Q: What surface does this minibinder cover on its target, a 2Fe-2S iron-sulfur cluster binding domain-containing protein from a Saprospiraceae bacterium?

The target is: MIQINIHSDSDVKSLEIPNDIGINLMELLKAEAYETIEGTCGGMALCATCHVKVTDSIPSLSEPSNDELDMLETLPFIYYESRLACQIKLNEDIQQLNIEIIKN

The starting binder is: SILNEIDDDIFDEMARMMKRKGMRDMADALPIARKVVRRFKARGGDGDDDDEVEALLDDLGLSDEERRAVRFLLLLLARMVRKRRQ

Here is the predicted structure of the unmutated complex.
Amino acid sequence: MIQINIHSDSDVKSLEIPNDIGINLMELLKAEAYETIEGTCGGMALCATCHVKVTDSIPSLSEPSNDELDMLETLPFIYYESRLACQIKLNEDIQQLNIEIIKN
Amino acid sequence: SILNEIDDDIFDEMARMMKRKGMRDMADALPIARKVVRRFKARGGDGDDDDEVEALLDDLGLSDEERRAVRFLLLLLARMVRKRRQ
Repeated sequence: MIQINIHSDSDVKSLEIPNDIGINLMELLKAEAYETIEGTCGGMALCATCHVKVTDSIPSLSEPSNDELDMLETLPFIYYESRLACQIKLNEDIQQLNIEIIKN
Repeated sequence: SILNEIDDDIFDEMARMMKRKGMRDMADALPIARKVVRRFKARGGDGDDDDEVEALLDDLGLSDEERRAVRFLLLLLARMVRKRRQ
């Protein structure tokens, strides 16, 4: 089970999900009906609705790839915690994930 | 190592991008990243870049937030060097 805390505006949603479903964070956020996560690219082309801050994780996530960095640079603003939700696989390597949804 | 190719022109380009993107939460990390690159070059980095960078970050006594910000900037700086080669 993966513990996920999602901050959006002033709300916090805490979830516990199985680590063997084979989904990414964007797919989870869409399933949880976060309207700002459109997923218009189907997980390939990145858009502003996929942008999150990873404020904490256990263990630390792998660094973003060069392709992810290229896409992050297309955003109007980025943070040192910025990740694209479609690039974060929810697998057995993750125990806990704290994220903040970014409206671009 | 790609870090040896990060020069003043690349740092100037990074500073311009940070102003365009409003990356104020990283503004204090840019001088630290410059110091890390300078020390990396001075040590003649012929080992694993990741291990040497971690050792340099340890020597600076950075907070966890500062380390994340510096590492992110180093990733972006390295990306800029790679794009210049192309």

A: It covers a short, acidic target helix bearing N66, L69, D70 and E73, and the following loop, which presents I78, Y79 and Y80. The binder meets them with its fourth helix, the end of its first helix and the loop after that. All structures and effects here are computed predictions, with no binding measurements behind them.

Q: What does D25Y, in that binder loop, do?

A: Predicted affinity falls sharply. D25 sits near the target's E81, so removing its negative charge looks helpful, but the tyrosine candidate has no reliable placement on the target. The old contact doesn't explain the loss.

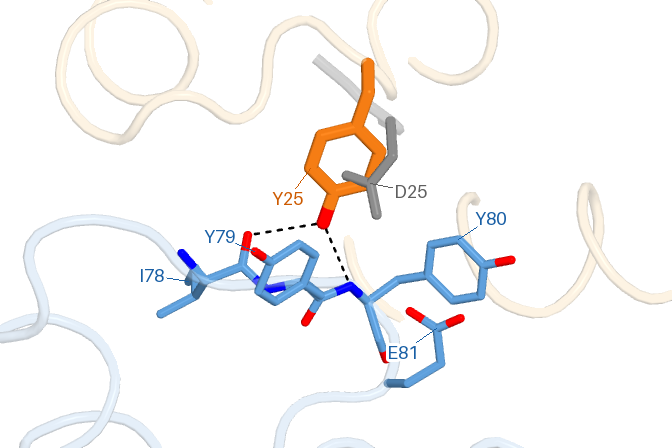
D25Y beside target I78, Y79, Y80 and E81, with the old side chain gray, the new one orange and the target blue. These views use one predicted model apiece and draw its polar contacts as dashes; the text goes by what most predictions agree on, which may be fewer bonds.

Q: And F72Y, in the fourth helix?

A: It is predicted to bind worse. F72 lies against target I78 and Y80, and with tyrosine the docking becomes uncertain. The added hydroxyl may be costly to bury against those largely nonpolar side chains.

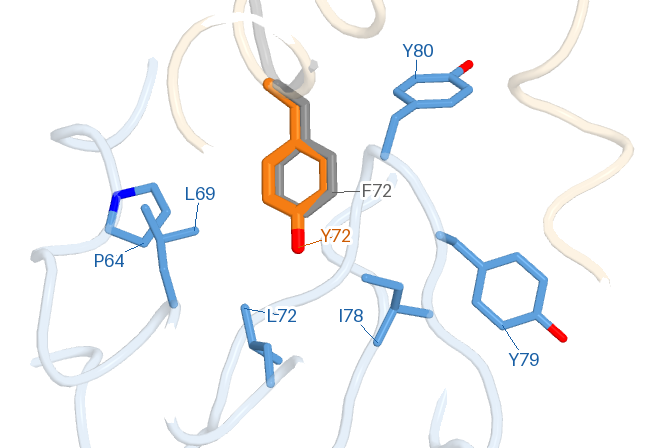
F72Y overlaid on the earlier pose, near target I78 and Y80.

Q: What about K21E in the first helix with R82Q in the fourth?

A: Predicted affinity falls steeply. K21 hydrogen-bonds to the backbone of target E73 and L75, while R82 only grazes target N66, and the candidate finds no dependable fit. Glutamate cannot donate lysine's hydrogen bonds, making it the likelier cause, though the swaps aren't separated.

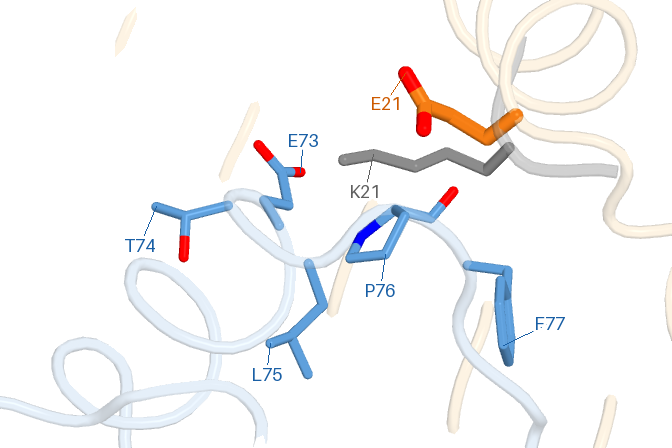
K21E overlaid on the earlier pose, near target E73 through F77.

Q: How does the conservative loop swap D25E fare?

A: Predicted affinity is about level. The longer side chain keeps its charge, leaves target E81 and brushes Y79, while binder K21 gains contact with target I78. These shifts bring no clear benefit, so the swap isn't kept.

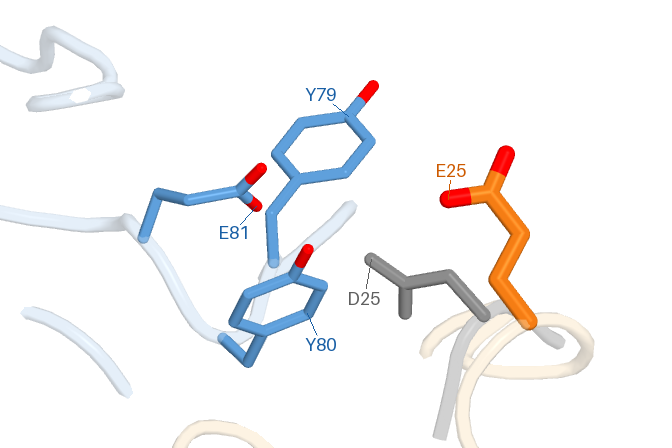
D25E with target Y79, Y80 and E81.

Q: And M23L, in the same loop?

A: That candidate is predicted to bind worse. M23 rests on target I78, whereas leucine leaves the binding arrangement unclear. A flexible, unbranched chain may fit here better than a branched one.

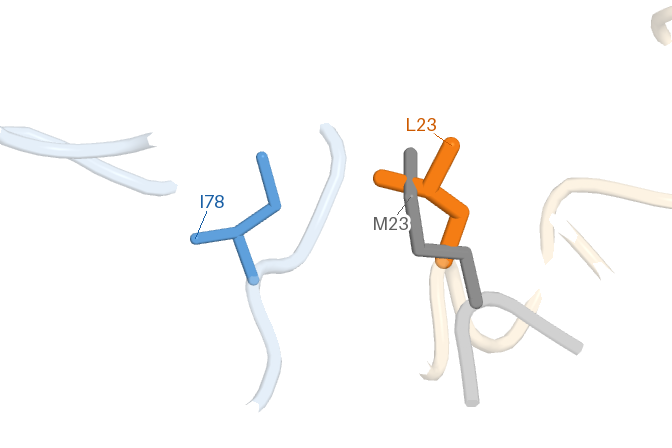
M23L beside target I78.

Q: What comes of R20Y, in the first helix?

A: Predicted binding hardly changes. R20 skims target P76, and tyrosine finds no lasting partner. Gains elsewhere, including a backbone bond from binder G22 to target I78, may offset losses such as binder K21's bond to target L75. R20 stays.

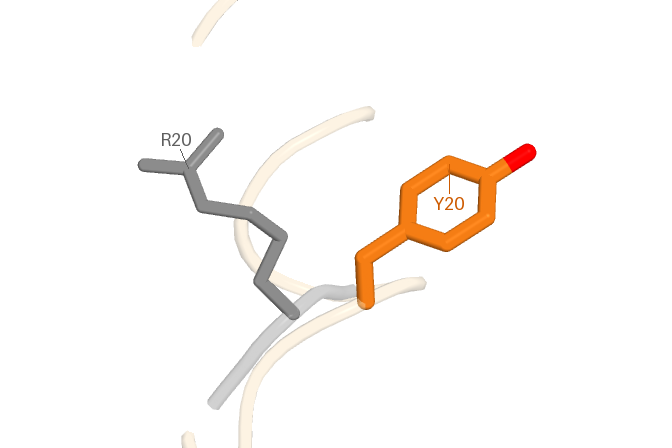
R20Y, with no target residue near enough to draw.

Q: Suppose the fourth helix takes both A69G and L76R?

A: Predicted affinity falls. A69 touches target Y80, and L76 lightly meets target L69, E73 and I78; the new contacts can't be trusted. Glycine may loosen the helix, or arginine may suit that partly nonpolar spot poorly.

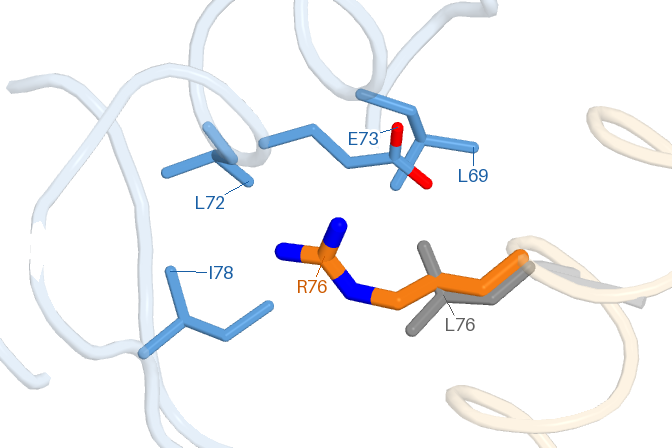
L76R overlaid on the earlier pose, near target L69, L72, E73 and I78.

Q: What about M26A in the loop together with L76S?

A: The pair is predicted to bind much worse. M26 leans on target Y79 and Y80, and the candidate lacks a well-defined bound position. Both swaps shrink hydrophobic side chains, plausibly removing packing, but neither can be blamed alone.

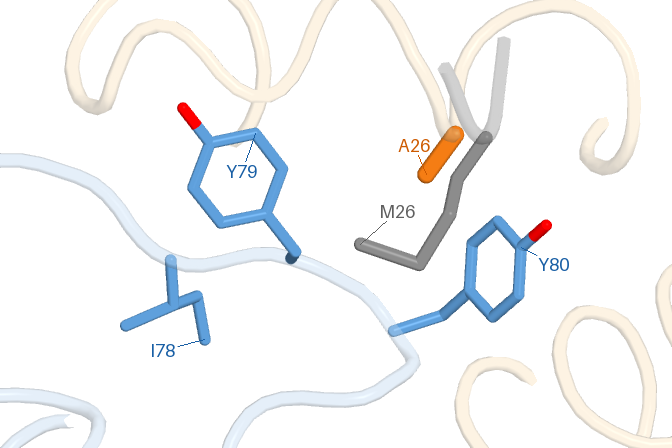
M26A with target I78, Y79 and Y80.

Q: And A69K, in the fourth helix?

A: Predicted affinity rises, and this becomes the working design. Lysine contacts target Y80 as alanine does, but its long chain may cover more of the ring. Binder D25 also loses its unfavorable proximity to target E81, although binder M26 gives up target Y79.

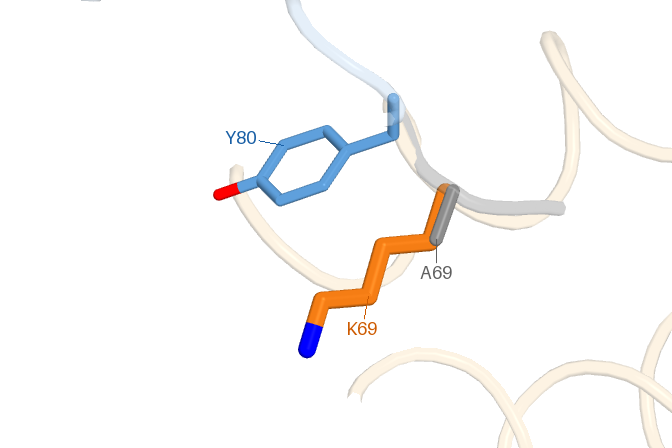
A69K beside target Y80.

Q: Further along that helix, what does R79H do?

A: It is predicted to bind better and is carried forward. In the working design, arginine lies against target D70 and E73, forming a salt bridge with D70. Histidine instead hydrogen-bonds to target N66 and D70 and nestles against N66 and L69. A compact polar ring seems to suit this helix better than a long cation.

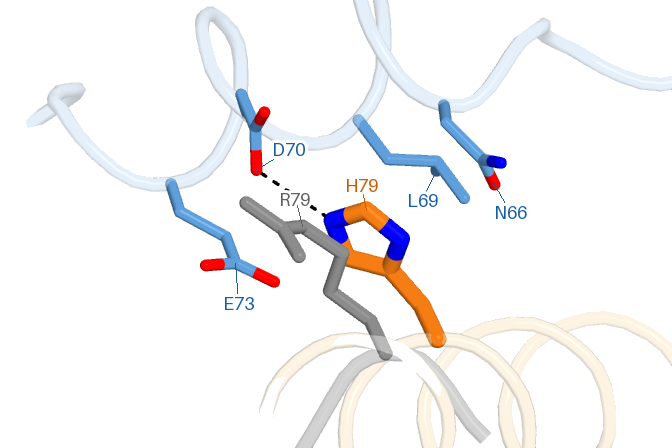
R79H with target N66, L69, D70 and E73.

Q: How about K69R with R71Q, on the same helix?

A: Predicted affinity falls. Arginine keeps the contact with target Y80, and binder position 71 has no steady partner either way. Binder M23 loses its packing against target I78, which may account for the decline, though either swap could be responsible.

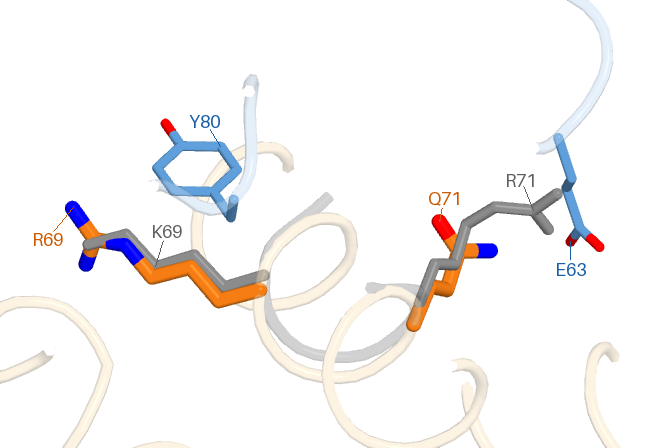
K69R and R71Q with target E63 and Y80.

Q: And M23Y in the loop with L76K in the fourth helix?

A: This candidate is predicted to bind worse. Tyrosine still meets target I78, lysine forms a salt bridge with target E73, and the binder loop gains backbone bonds to I78. However, binder K83 loses its own bridge to E73, and binder K21 its packing against I78. New contacts may simply displace useful ones.

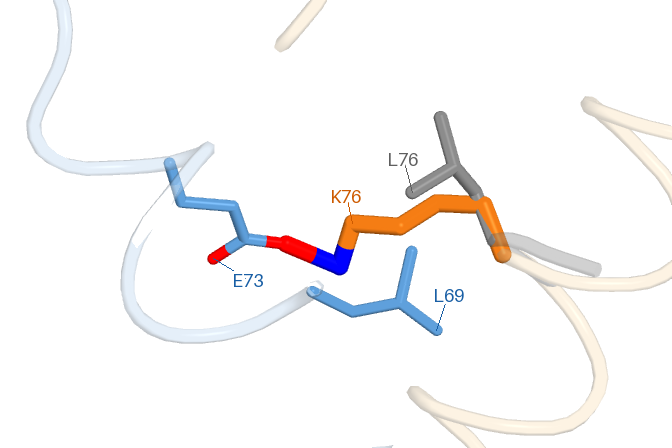
L76K with target L69 and E73.

Q: What happens with the neighboring swap L77M?

A: Predicted affinity rises, so it joins the working design. Neither side chain touches the target consistently, but binder K21 gains a backbone-to-backbone hydrogen bond with target I78. The effect is presumably indirect, perhaps through packing within the binder.

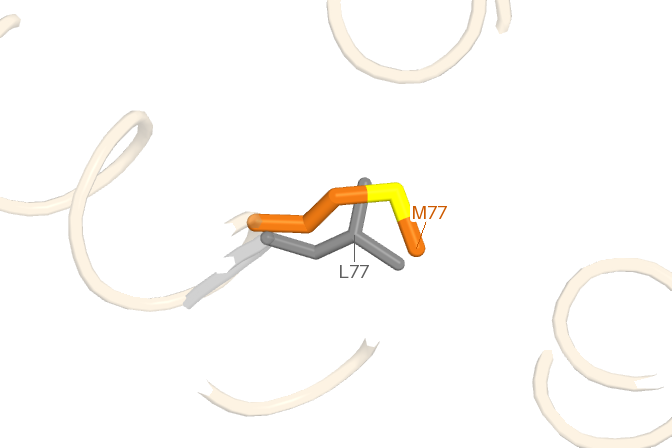
L77M, with no target residue within drawing range.

Q: What does H79K do in the fourth helix?

A: It is predicted to bind worse. Lysine keeps the packing against target N66 and L69 and trades histidine's hydrogen bonds for salt bridges to D70 and E73. Binder K83 loses its bridge to E73, suggesting that the two lysines compete for it.

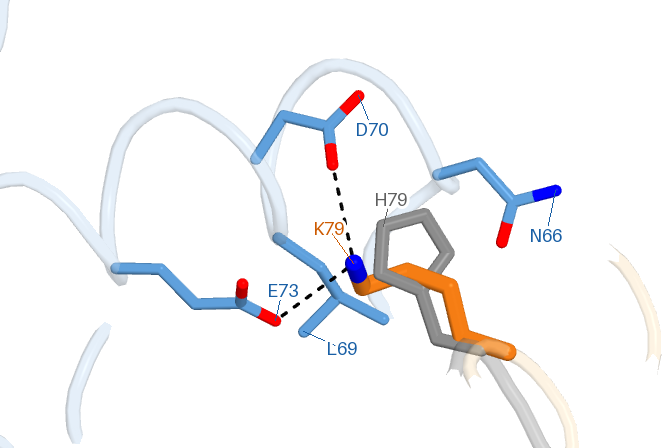
H79K with target N66, L69, D70 and E73.

Q: And G22I, in the binder loop?

A: Predicted affinity falls a long way. Glycine only brushes target F77; isoleucine makes a backbone bond to target I78 while binder K21 loses its own. Glycine probably permits a turn that a branched residue strains.

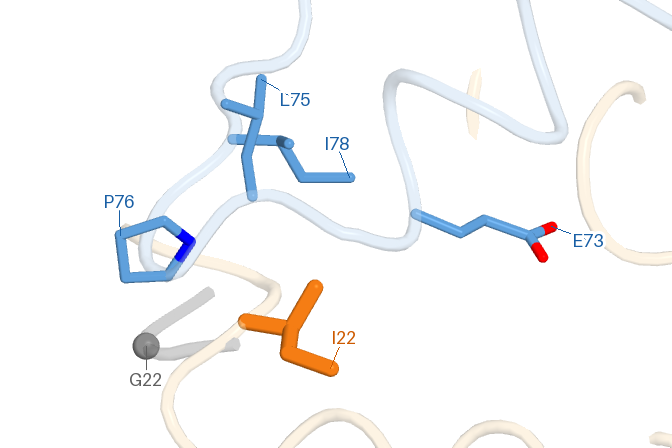
G22I near target E73, L75, P76 and I78, with the old binder overlaid on the new pose.

Q: What about M17L in the first helix combined with D25Y?

A: Together they are predicted to bind better, and both are kept. Position 17 loses its contact with target E73. Where D25 now barely reaches target Y80, tyrosine packs against it and hydrogen-bonds to its backbone. D25Y alone is strongly unfavorable in the starting binder, so its effect apparently depends on M17L, the swaps already kept, or both.

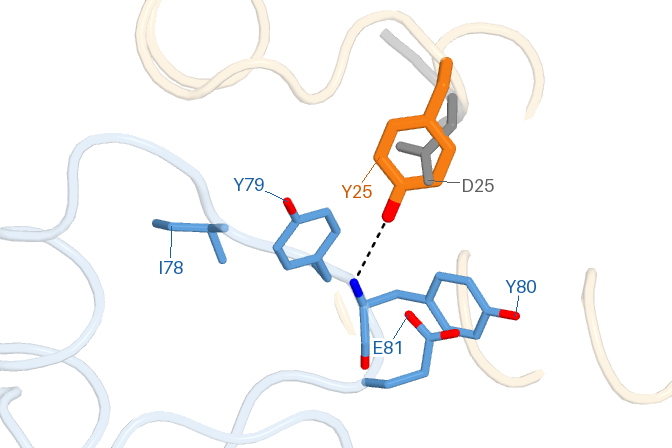
D25Y with target I78, Y79, Y80 and E81.

Q: How do K69L and L75V fare in the fourth helix?

A: Predicted affinity falls heavily. Binder K69 rests on target Y80, and binder L75 on target P64 and L69; with both replaced, no convincing complex emerges. Leucine may fit the ring poorly, or the shorter, less helix-friendly valine may lose packing.

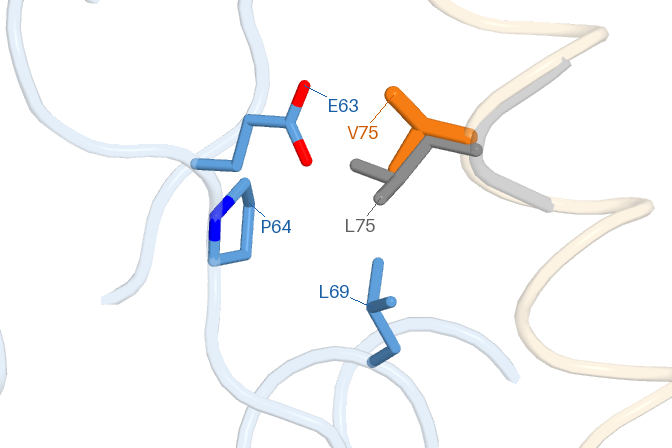
L75V with target E63, P64 and L69.

Q: Which design comes out best overall?

A: The one carrying M17L, D25Y, A69K, L77M and R79H, which is predicted to bind far better than the start, with a confidently modelled interface.

Its sequence is: SILNEIDDDIFDEMARLMKRKGMRYMADALPIARKVVRRFKARGGDGDDDDEVEALLDDLGLSDEERRKVRFLLLLMAHMVRKRRQ

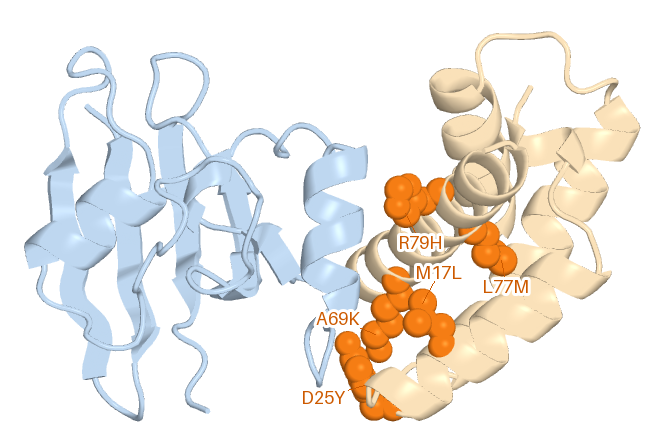
The final complex, target pale blue and binder pale orange, with side chains that differ from the start as orange spheres.

Q: So what does this target want from a binder?

A: The predictions favor close packing around target I78 and Y80, supplied by binder M23, M26, F72 and the long chain of K69, joined by Y25 in the final context. Hydrogen-bond donors at binder K21 and R68 hold the target's backbone, and glycine at 22 appears to preserve the loop's shape. Along the target's acidic helix, the favored binder has nonpolar L75, a compact hydrogen-bonding H79 and K83 paired with target E73, with binder M77 apparently helping indirectly.

They disfavor branching at binder positions 22 and 23, a hydroxyl on F72, and extra cations that compete for target E73. Reversing K21's charge or shrinking binder M26, L75 or L76 also looks risky, though that evidence comes only from paired swaps.